Side-chain swaps in a nanobody against a DoxX family protein

The target was a bacterial DoxX family protein, possibly one domain of it, with this sequence: MNAPKLSGSTLQNLGLLVLRVGVGSSMFLNHGLGKLLAGPEKWEKVGGAMEMVGISFLPLFWGFMAAFAESIGSLMLVLGLKTRLAAFLLACTMVMAALTHLNLPPEEARAGWSGASHALEFLSVSVALICLGGGAWGLDRKG

Its site comprised two helical stretches and an adjoining loop, mixing hydrophobic and charged residues. The binder was a nanobody, which began as: DVQLQASGGGSVQAGGSLRLSCVASQNVPYFFHTGWYRQVPGSQRERVALIYPGTPEYAGSVEGRFTISRDNAKNSIYLQMNNLKPEDSAVYYCRAHNFLDYWGQGTQVTVSS

Predicted structure:
């Protein structure tokens, strides 16, 4: 077998695929689907978190956008469709999720940095995907 | 520096009602985890009611009898307590948490049988 080297672009495309599929599948199955299916009452509660940054209007809309980002946006990441947009939406929801955990009273379950860690990990990957795009092995290949 | 002033406690016969008020000393517009707690001497404080953005949550022992509400324009939260029972007797404390933890001084509620 002649394997002089894997090209850098091939390894980059594989890495981006692994990130998109891993993060997107995990986010969709473990967070997004349930949130999307939970309905308007849950969406309003989730959207109320925007009060932490001074936004008290339209909590139903904000909660729906979080559910959308974590469900449909996560599937878009898996497929590599509008990858930078999907990653941006997910990053926004992960910032708010992290702030929610950091703002919880210390006696609450999932309070503090330990409780925020999952959101921060997803935030880091989302920012990387905003910067790097989806690679050539996704539907964003301008073709 | 935020100070919470609790009021509205008092003595009432079983089956009666009281309304507790908690007023913040300055504009604290974003009480993210706000609620009422109560404590009987010798016991730990127990959560009575929390108001989150959206639907309030209540301890099971007060569900259907107590109602928490918030008036952001007045920097206030309220606890309407109906159909009071002797076991509701306690000192009631309001709490506001937004990265920092603030507690009111407490107001005594005494329910006679």
């Amino acid at each position: 077998m002649n394997a002089p080297k894997l090209s850098g672009s091939t390894l980059q495309n594989l890495g981006l695929l692994v990130l998109r599929v891993g993060v997107g599948s995990s986010m969709f199955l473990n967070h997004g689907l349930g949130k999307l299916l939970a309905g308007p009452e849950k969406w309003e509660k989730v959207g109320g978190a925007m009060e932490m940054v001074g936004i008290s209007f339209l909590p139903l809309f904000w909660g729906f956008m979080a559910a959308f980002a974590e469900s449909i946006g996560s599937l878009m990441l898996v497929l590599g469709l509008k990858t930078r947009l999907a990653a941006f939406l997910l990053a926004c929801t992960m910032v708010m999720a992290a702030l929610t955990h950091l703002n919880l009273p210390p006696e609450e379950a999932r309070a503090g940095w330990s409780g925020a860690s999952h959101a921060l990990e997803f935030l880091s990957v989302s920012v990387a995907l905003i910067c790097l795009g989806g690679g050539a092995w996704g539907l964003d290949r301008k073709g | 520096d935020v100070q919470l002033q609790a009021s509205g406690g008092g003595s009432v016969q079983a089956g009666g009602s009281l309304r507790l008020s908690c007023v913040a000393s300055q504009n604290v517009p974003y009480f993210f985890h706000t609620g009422w707690y109560r404590q009987v001497p010798g016991s730990q404080r127990e959560r009575v009611a929390l108001i989150y953005p959206g639907t309030p949550e209540y301890a099971g022992s007060v569900e259907g009898r107590f109602t928490i509400s918030r008036d952001n324009a007045k920097n206030s939260i309220y606890l309407q307590m109906n159909n009071l029972k002797p076991e509701d007797s306690a000192v009631y404390y309001c709490r506001a948490h937004n990265f920092l933890d603030y507690w009111g001084q407490g107001t005594q509620v005494t329910v006679s049988s």

Numbering runs sequentially along each chain, not by an antibody scheme. All structures and binding effects here were computed estimates that only experiments could confirm.

The first variant changed binder phenylalanine 99 to leucine and was expected to bind less avidly than the starting design. Phe99, in CDR3, had rested against target Leu102 and Asn103, with a backbone hydrogen bond to the latter. Leucine yielded no reliable pose, suggesting that hydrophobicity alone was insufficient here.

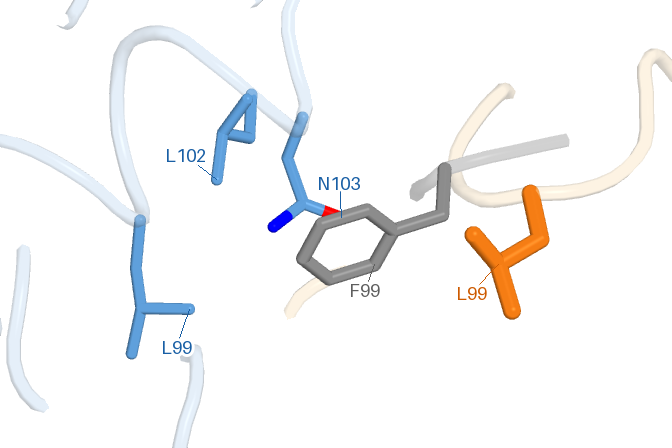
Binder phenylalanine 99 to leucine near target Leu99, Leu102 and Asn103, with the old side chain gray, the new orange and the target blue. The close-ups each come from a single predicted structure, whose polar contacts are dashed; some don't hold up in repeat predictions, and the text doesn't count them.

With phenylalanine 32 to methionine, predicted binding was weaker. The CDR1 ring had lain against target Ala49, Met52, Thr100 and Asn103, spanning both helices. Flexible methionine may have fitted there poorly, but the complex was too uncertain to tell.

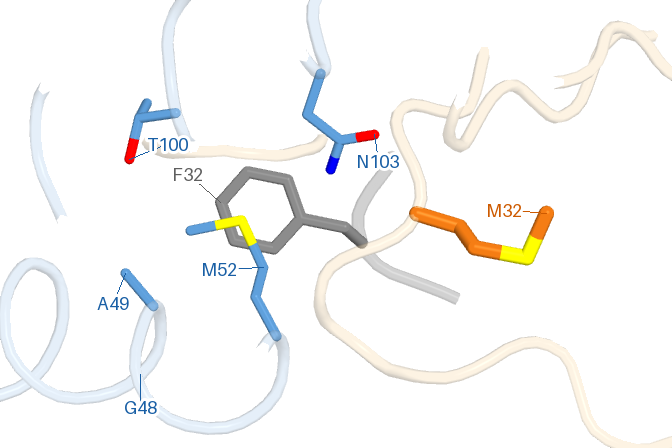
Phenylalanine 32 to methionine near target Ala49, Met52, Thr100 and Asn103.

Together, tyrosine 30 to leucine, threonine 55 to lysine and phenylalanine 99 to tyrosine seemed to disfavor the modelled complex. Tyr30 had contacted target Gly54, Thr55 had grazed target Glu41, and Phe99 had met the second helix. No dependable pose emerged, and no single swap could be blamed.

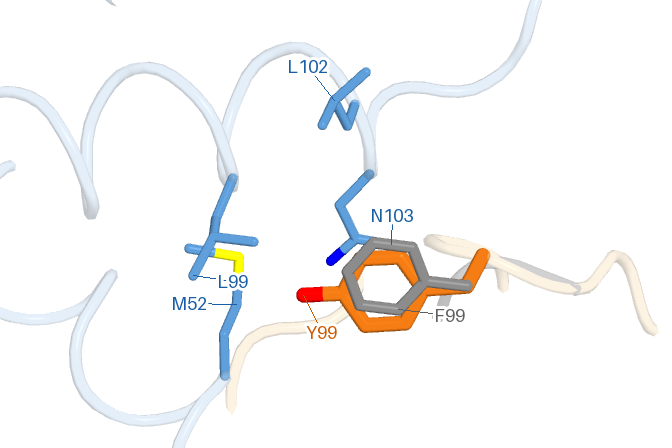
Phenylalanine 99 to tyrosine, overlaid on the earlier pose, near target Leu102 and Asn103.

Arginine 95 to serine was predicted to make the binder stick less tightly. This CDR3 arginine had leaned on target Pro105 and formed a salt bridge with Glu107. Serine lacks both the reach and the charge, which may explain why the binder could not be placed confidently.

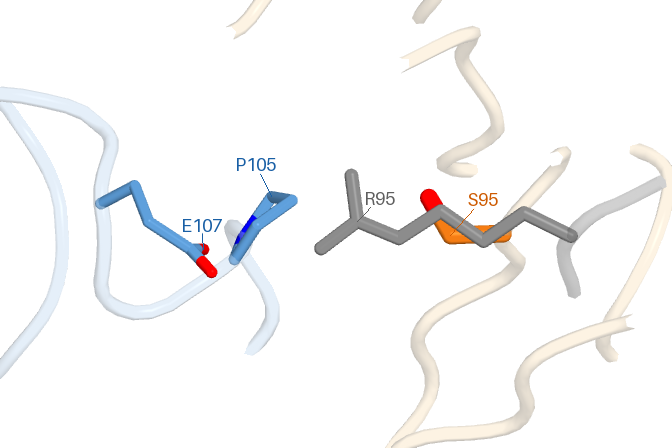
Arginine 95 to serine near target Pro105 and Glu107.

Next came phenylalanine 32 to isoleucine, proline 53 to tyrosine and phenylalanine 99 to glycine. The computed verdict was a loss. Two contacting rings were removed, and a bulky one replaced the CDR2 proline beside target Gly48. Without a trustworthy pose, their effects could not be separated.

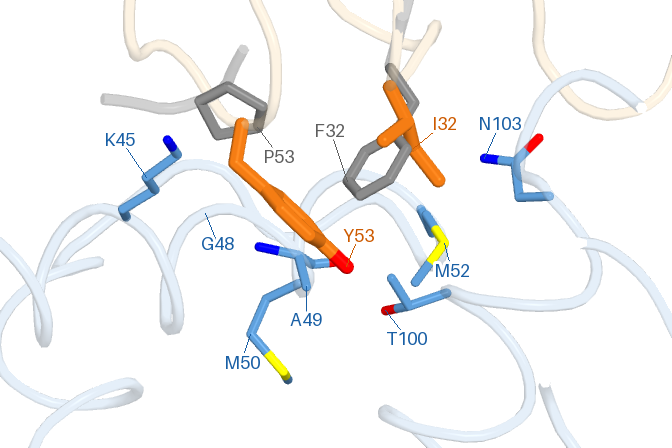
Proline 53 to tyrosine and phenylalanine 32 to isoleucine, overlaid on the earlier pose, near target Gly48, Met52 and Thr100.

The binder with phenylalanine 32 to asparagine was expected to bind more avidly, and became the best design so far. The ring's packing gave way to a hydrogen bond with the backbone of target Asn103. The pose shifted: binder Tyr30 left target Gly54 for a backbone hydrogen bond with Glu51, binder Phe31 settled against target Gly48 and Ala49, and binder Arg70 lost its salt bridge to target Glu51. A small amide apparently suited this spot better than a hydrophobic group.

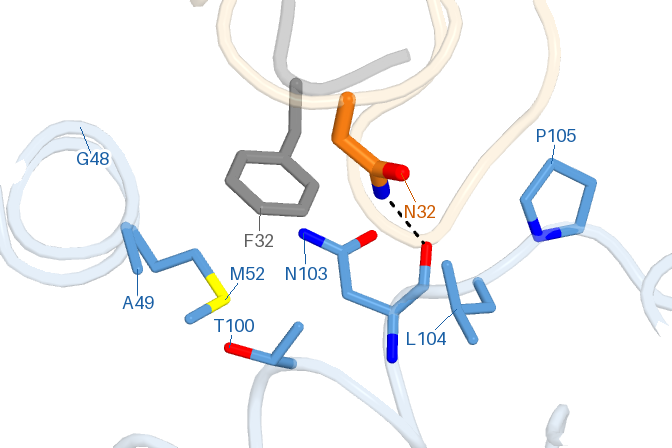
Phenylalanine 32 to asparagine near target Met52, Thr100 and Asn103.

For histidine 33 to phenylalanine, tyrosine 52 to tryptophan and phenylalanine 99 to tryptophan, predicted binding was stronger, and all three were carried forward. In another shifted pose, Phe33 gave up histidine's hydrogen bond to target Glu108 but added Leu104 to its packing on Pro105 and Glu108. Residue 52 moved from target Lys45 to Thr100, His101, Leu104 and Arg110, while Trp99 additionally reached target Leu99. Binder Asn32 gained a hydrogen bond to the backbone of target Thr100, although His97 lost one to that of target Asn103. Broader rings plausibly covered more surface, but this variant alone could not divide the credit.

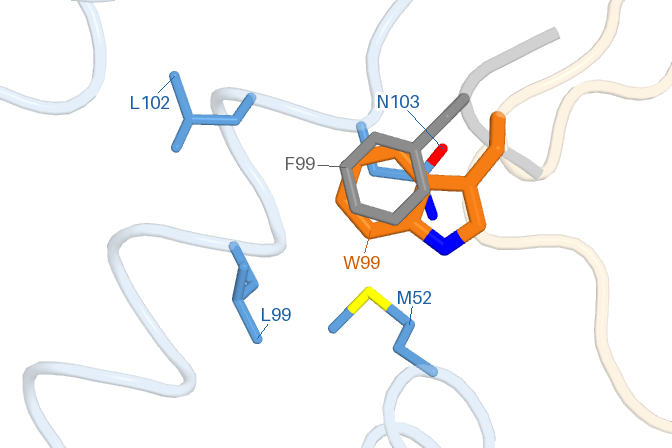
Phenylalanine 99 to tryptophan near target Leu99, Leu102 and Asn103.

Relative to this new best design, histidine 97 to lysine strongly disfavored the modelled complex. Lysine kept the packing on target Leu104 and Pro105 and even hydrogen-bonded to the Asn103 backbone. However, binder Asn32 and Asn98 lost their bonds to target Asn103, and Trp99 slipped off target Leu102. The new contact apparently came at its neighbors' expense.

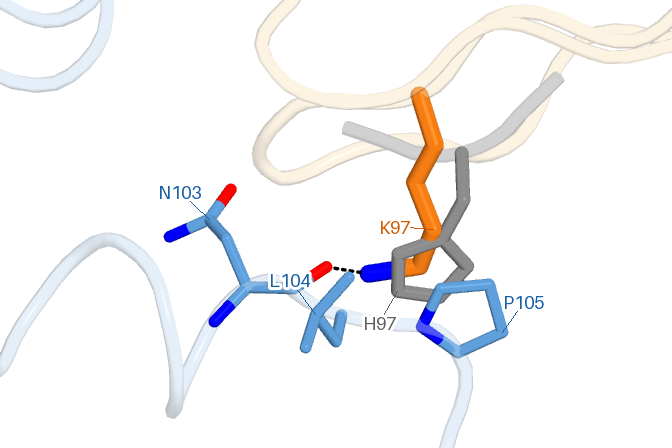
Histidine 97 to lysine near target Asn103, Leu104 and Pro105.

Tryptophan 52 to asparagine was predicted to leave the binder sticking about as before, and was not adopted. Asparagine made no lasting contact in place of the ring's packing on target Thr100, His101, Leu104 and Arg110. That extensive packing therefore seemed dispensable.

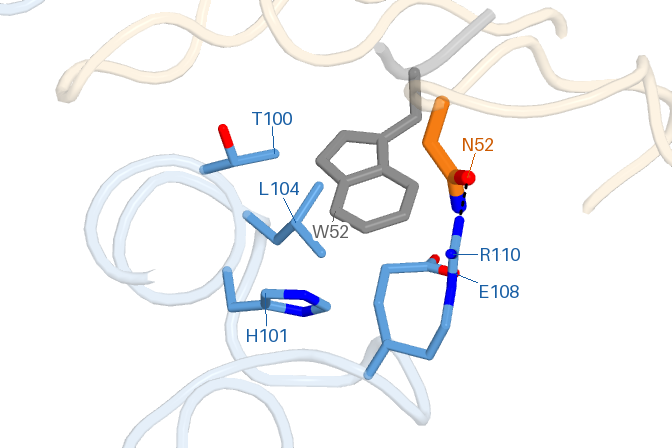
Tryptophan 52 to asparagine near target Thr100, His101, Leu104 and Arg110.

Another variant combined asparagine 32 to phenylalanine, tryptophan 52 to tyrosine and tryptophan 99 to phenylalanine. The computed verdict was a large loss. Tyr52 hydrogen-bonded to target Arg110, but Phe32 could not make the bonds to the backbone of target Thr100 and Asn103, and Phe99 no longer covered target Leu99 or Leu102. Either deficit could have contributed.

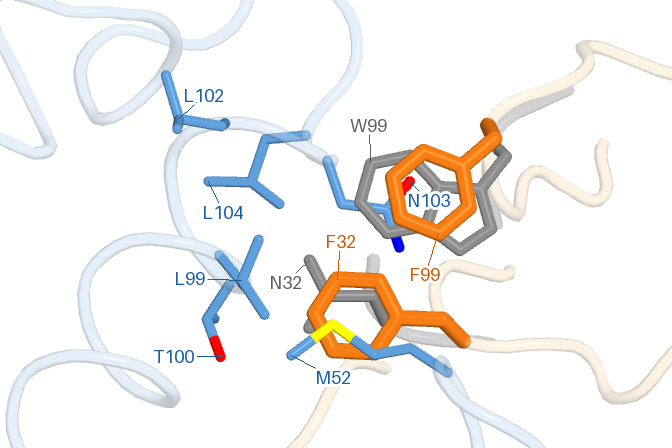
Asparagine 32 to phenylalanine and tryptophan 99 to phenylalanine near target Leu99, Thr100, Leu102 and Asn103.

With asparagine 98 to glycine, the binder was expected to bind far less avidly. Asn98 had hydrogen-bonded to target Asn103, which glycine only brushed. Binder Asn32 also lost both bonds to the target backbone, suggesting that this CDR3 residue helped keep CDR1 in register.

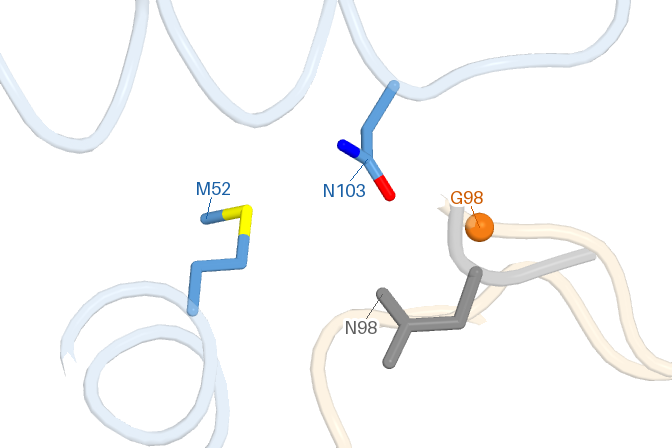
Asparagine 98 to glycine near target Met52 and Asn103.

For histidine 97 to valine, predicted binding was much weaker, and no convincing pose remained. Neither branched valine nor long lysine had replaced histidine successfully, so its flat ring probably fitted particularly well against target Leu104 and Pro105.

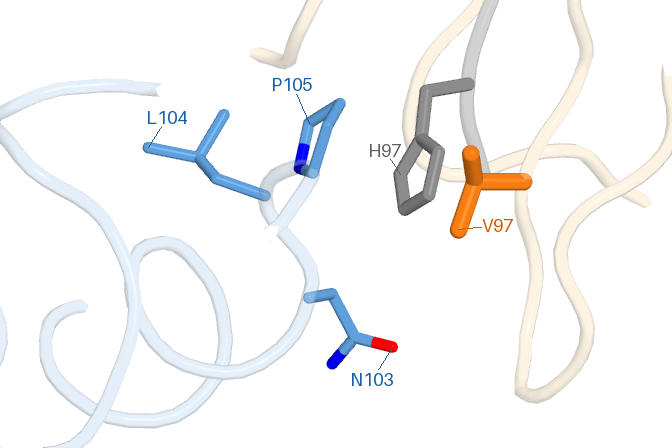
Histidine 97 to valine near target Asn103, Leu104 and Pro105.

Tryptophan 52 to glutamate seemed to disfavor the modelled complex. Glutamate abandoned the ring's contacts and merely skimmed target Lys45, to which binder Gly54 gained a backbone hydrogen bond. Since neutral asparagine had been tolerated, the cost may have come from the negative charge, though the contacts did not show how.

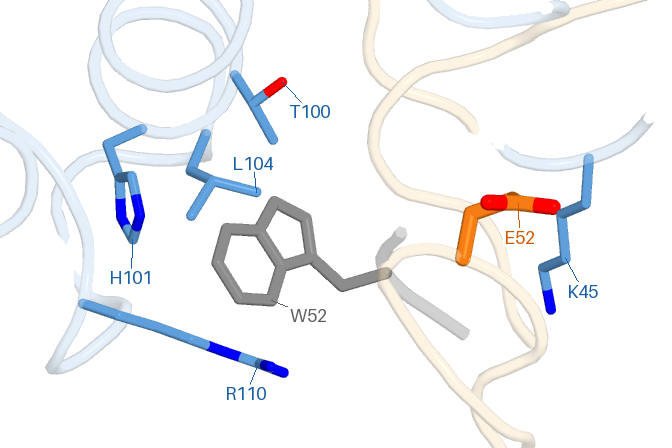
Tryptophan 52 to glutamate near target Lys45, Thr100, Leu104 and Arg110.

Tyrosine 30 to phenylalanine, phenylalanine 33 to tyrosine and asparagine 98 to isoleucine were together predicted to loosen the binder's grip greatly. Tyr30 had covered target Gly48, Ala49, Glu51 and Met52, whereas Phe30 scarcely reached Glu51. Tyr33 added a hydrogen bond to target Glu108, but Ile98 lost the one to target Asn103. The pose shifted and binder Asn32 lost both bonds to the target backbone, echoing the glycine swap at 98 without isolating a cause.

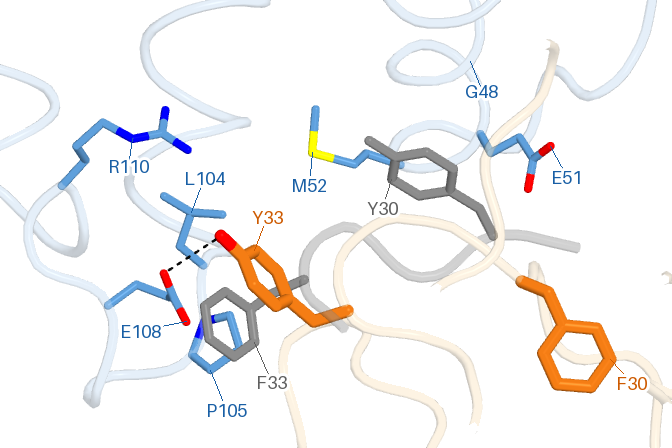
Phenylalanine 33 to tyrosine and tyrosine 30 to phenylalanine near target Glu51, Met52, Pro105 and Glu108.

Tryptophan 99 to phenylalanine was then tested alone. The computed verdict was a large loss, with no credible pose. This isolated the value of tryptophan, whose larger ring presumably mattered because it spanned target Leu99 and Leu102.

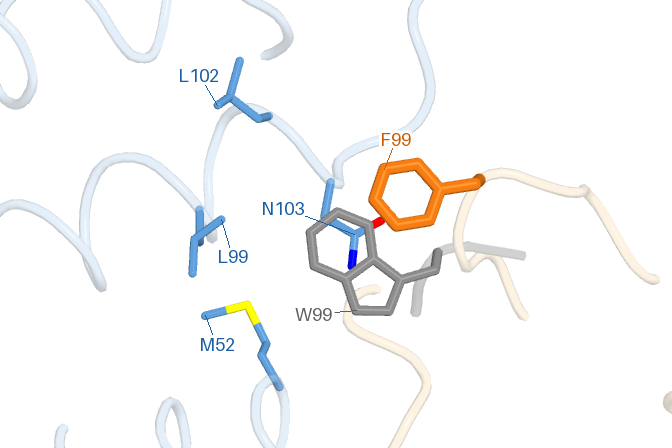
Tryptophan 99 to phenylalanine near target Leu99, Leu102 and Asn103.

The binder with proline 53 to glutamine was expected to bind more avidly, and became the best design so far. Proline had by now no persistent target contact. Gln53 hydrogen-bonded to target Thr100 and made a backbone hydrogen bond with target Lys42, which binder Thr55 also engaged. A flexible polar residue seemingly let CDR2 link both helices.

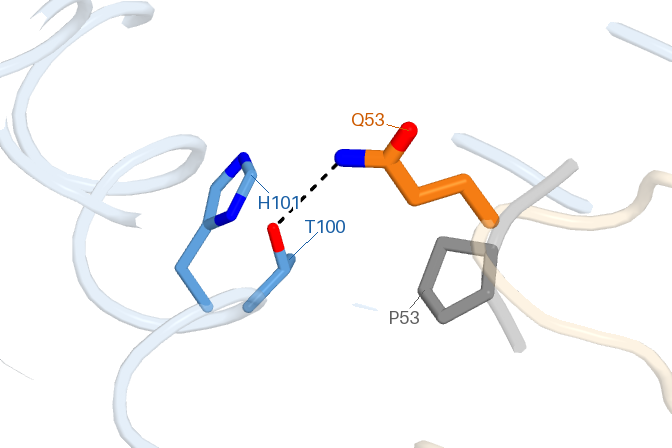
Proline 53 to glutamine near target Thr100 and His101.

With phenylalanine 33 to tyrosine, leucine 50 to arginine and tryptophan 99 to aspartate, predicted binding was much weaker. Phe33 had lain along the target loop, and Leu50 had only grazed target Glu108 and Arg110. Putting a charge where Trp99 had covered two target leucines was a plausible culprit, but the swaps came together and gave no reliable pose.

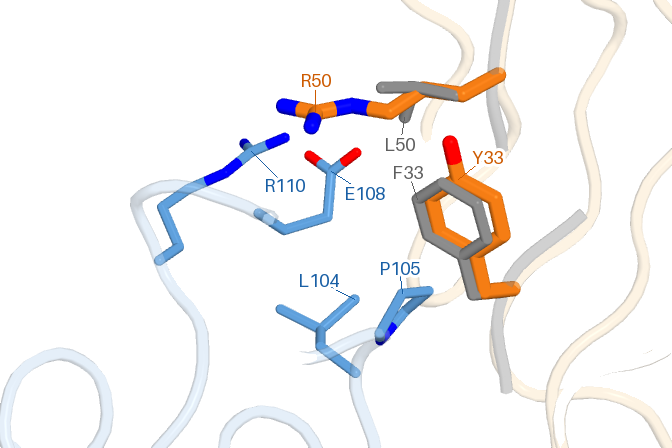
Phenylalanine 33 to tyrosine and leucine 50 to arginine, overlaid on the earlier pose, near target Leu104, Glu108 and Arg110.

The best design overall carried Asn32, Phe33, Trp52, Gln53 and Trp99. It was predicted to bind far better than the start, with moderate confidence in its interface. Its sequence was: DVQLQASGGGSVQAGGSLRLSCVASQNVPYFNFTGWYRQVPGSQRERVALIWQGTPEYAGSVEGRFTISRDNAKNSIYLQMNNLKPEDSAVYYCRAHNWLDYWGQGTQVTVSS

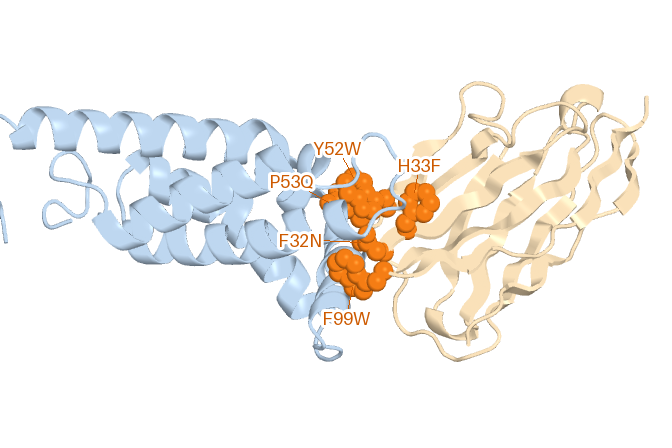
The final complex, with the target pale blue, the binder pale orange and side chains differing from the start as orange spheres.

The predictions favored a binder built around target Asn103 and its neighbors: asparagine at binder position 32 to bond with the target backbone, asparagine at 98 to bond with Asn103, histidine at 97 against target Leu104 and Pro105, and tryptophan at 99 over the target's leucines. They also favored a long positive side chain at 95 facing target Glu107, and glutamine at 53 between target Lys42 and Thr100. Binder Tyr30 and Phe33 supplied aromatic packing, though neither was tested alone, and position 52 accepted either tryptophan or asparagine. The swaps to avoid were hydrophobic groups at 32, smaller side chains at 99, glutamate at 52, and anything that disturbed the hydrogen bonds around target Asn103.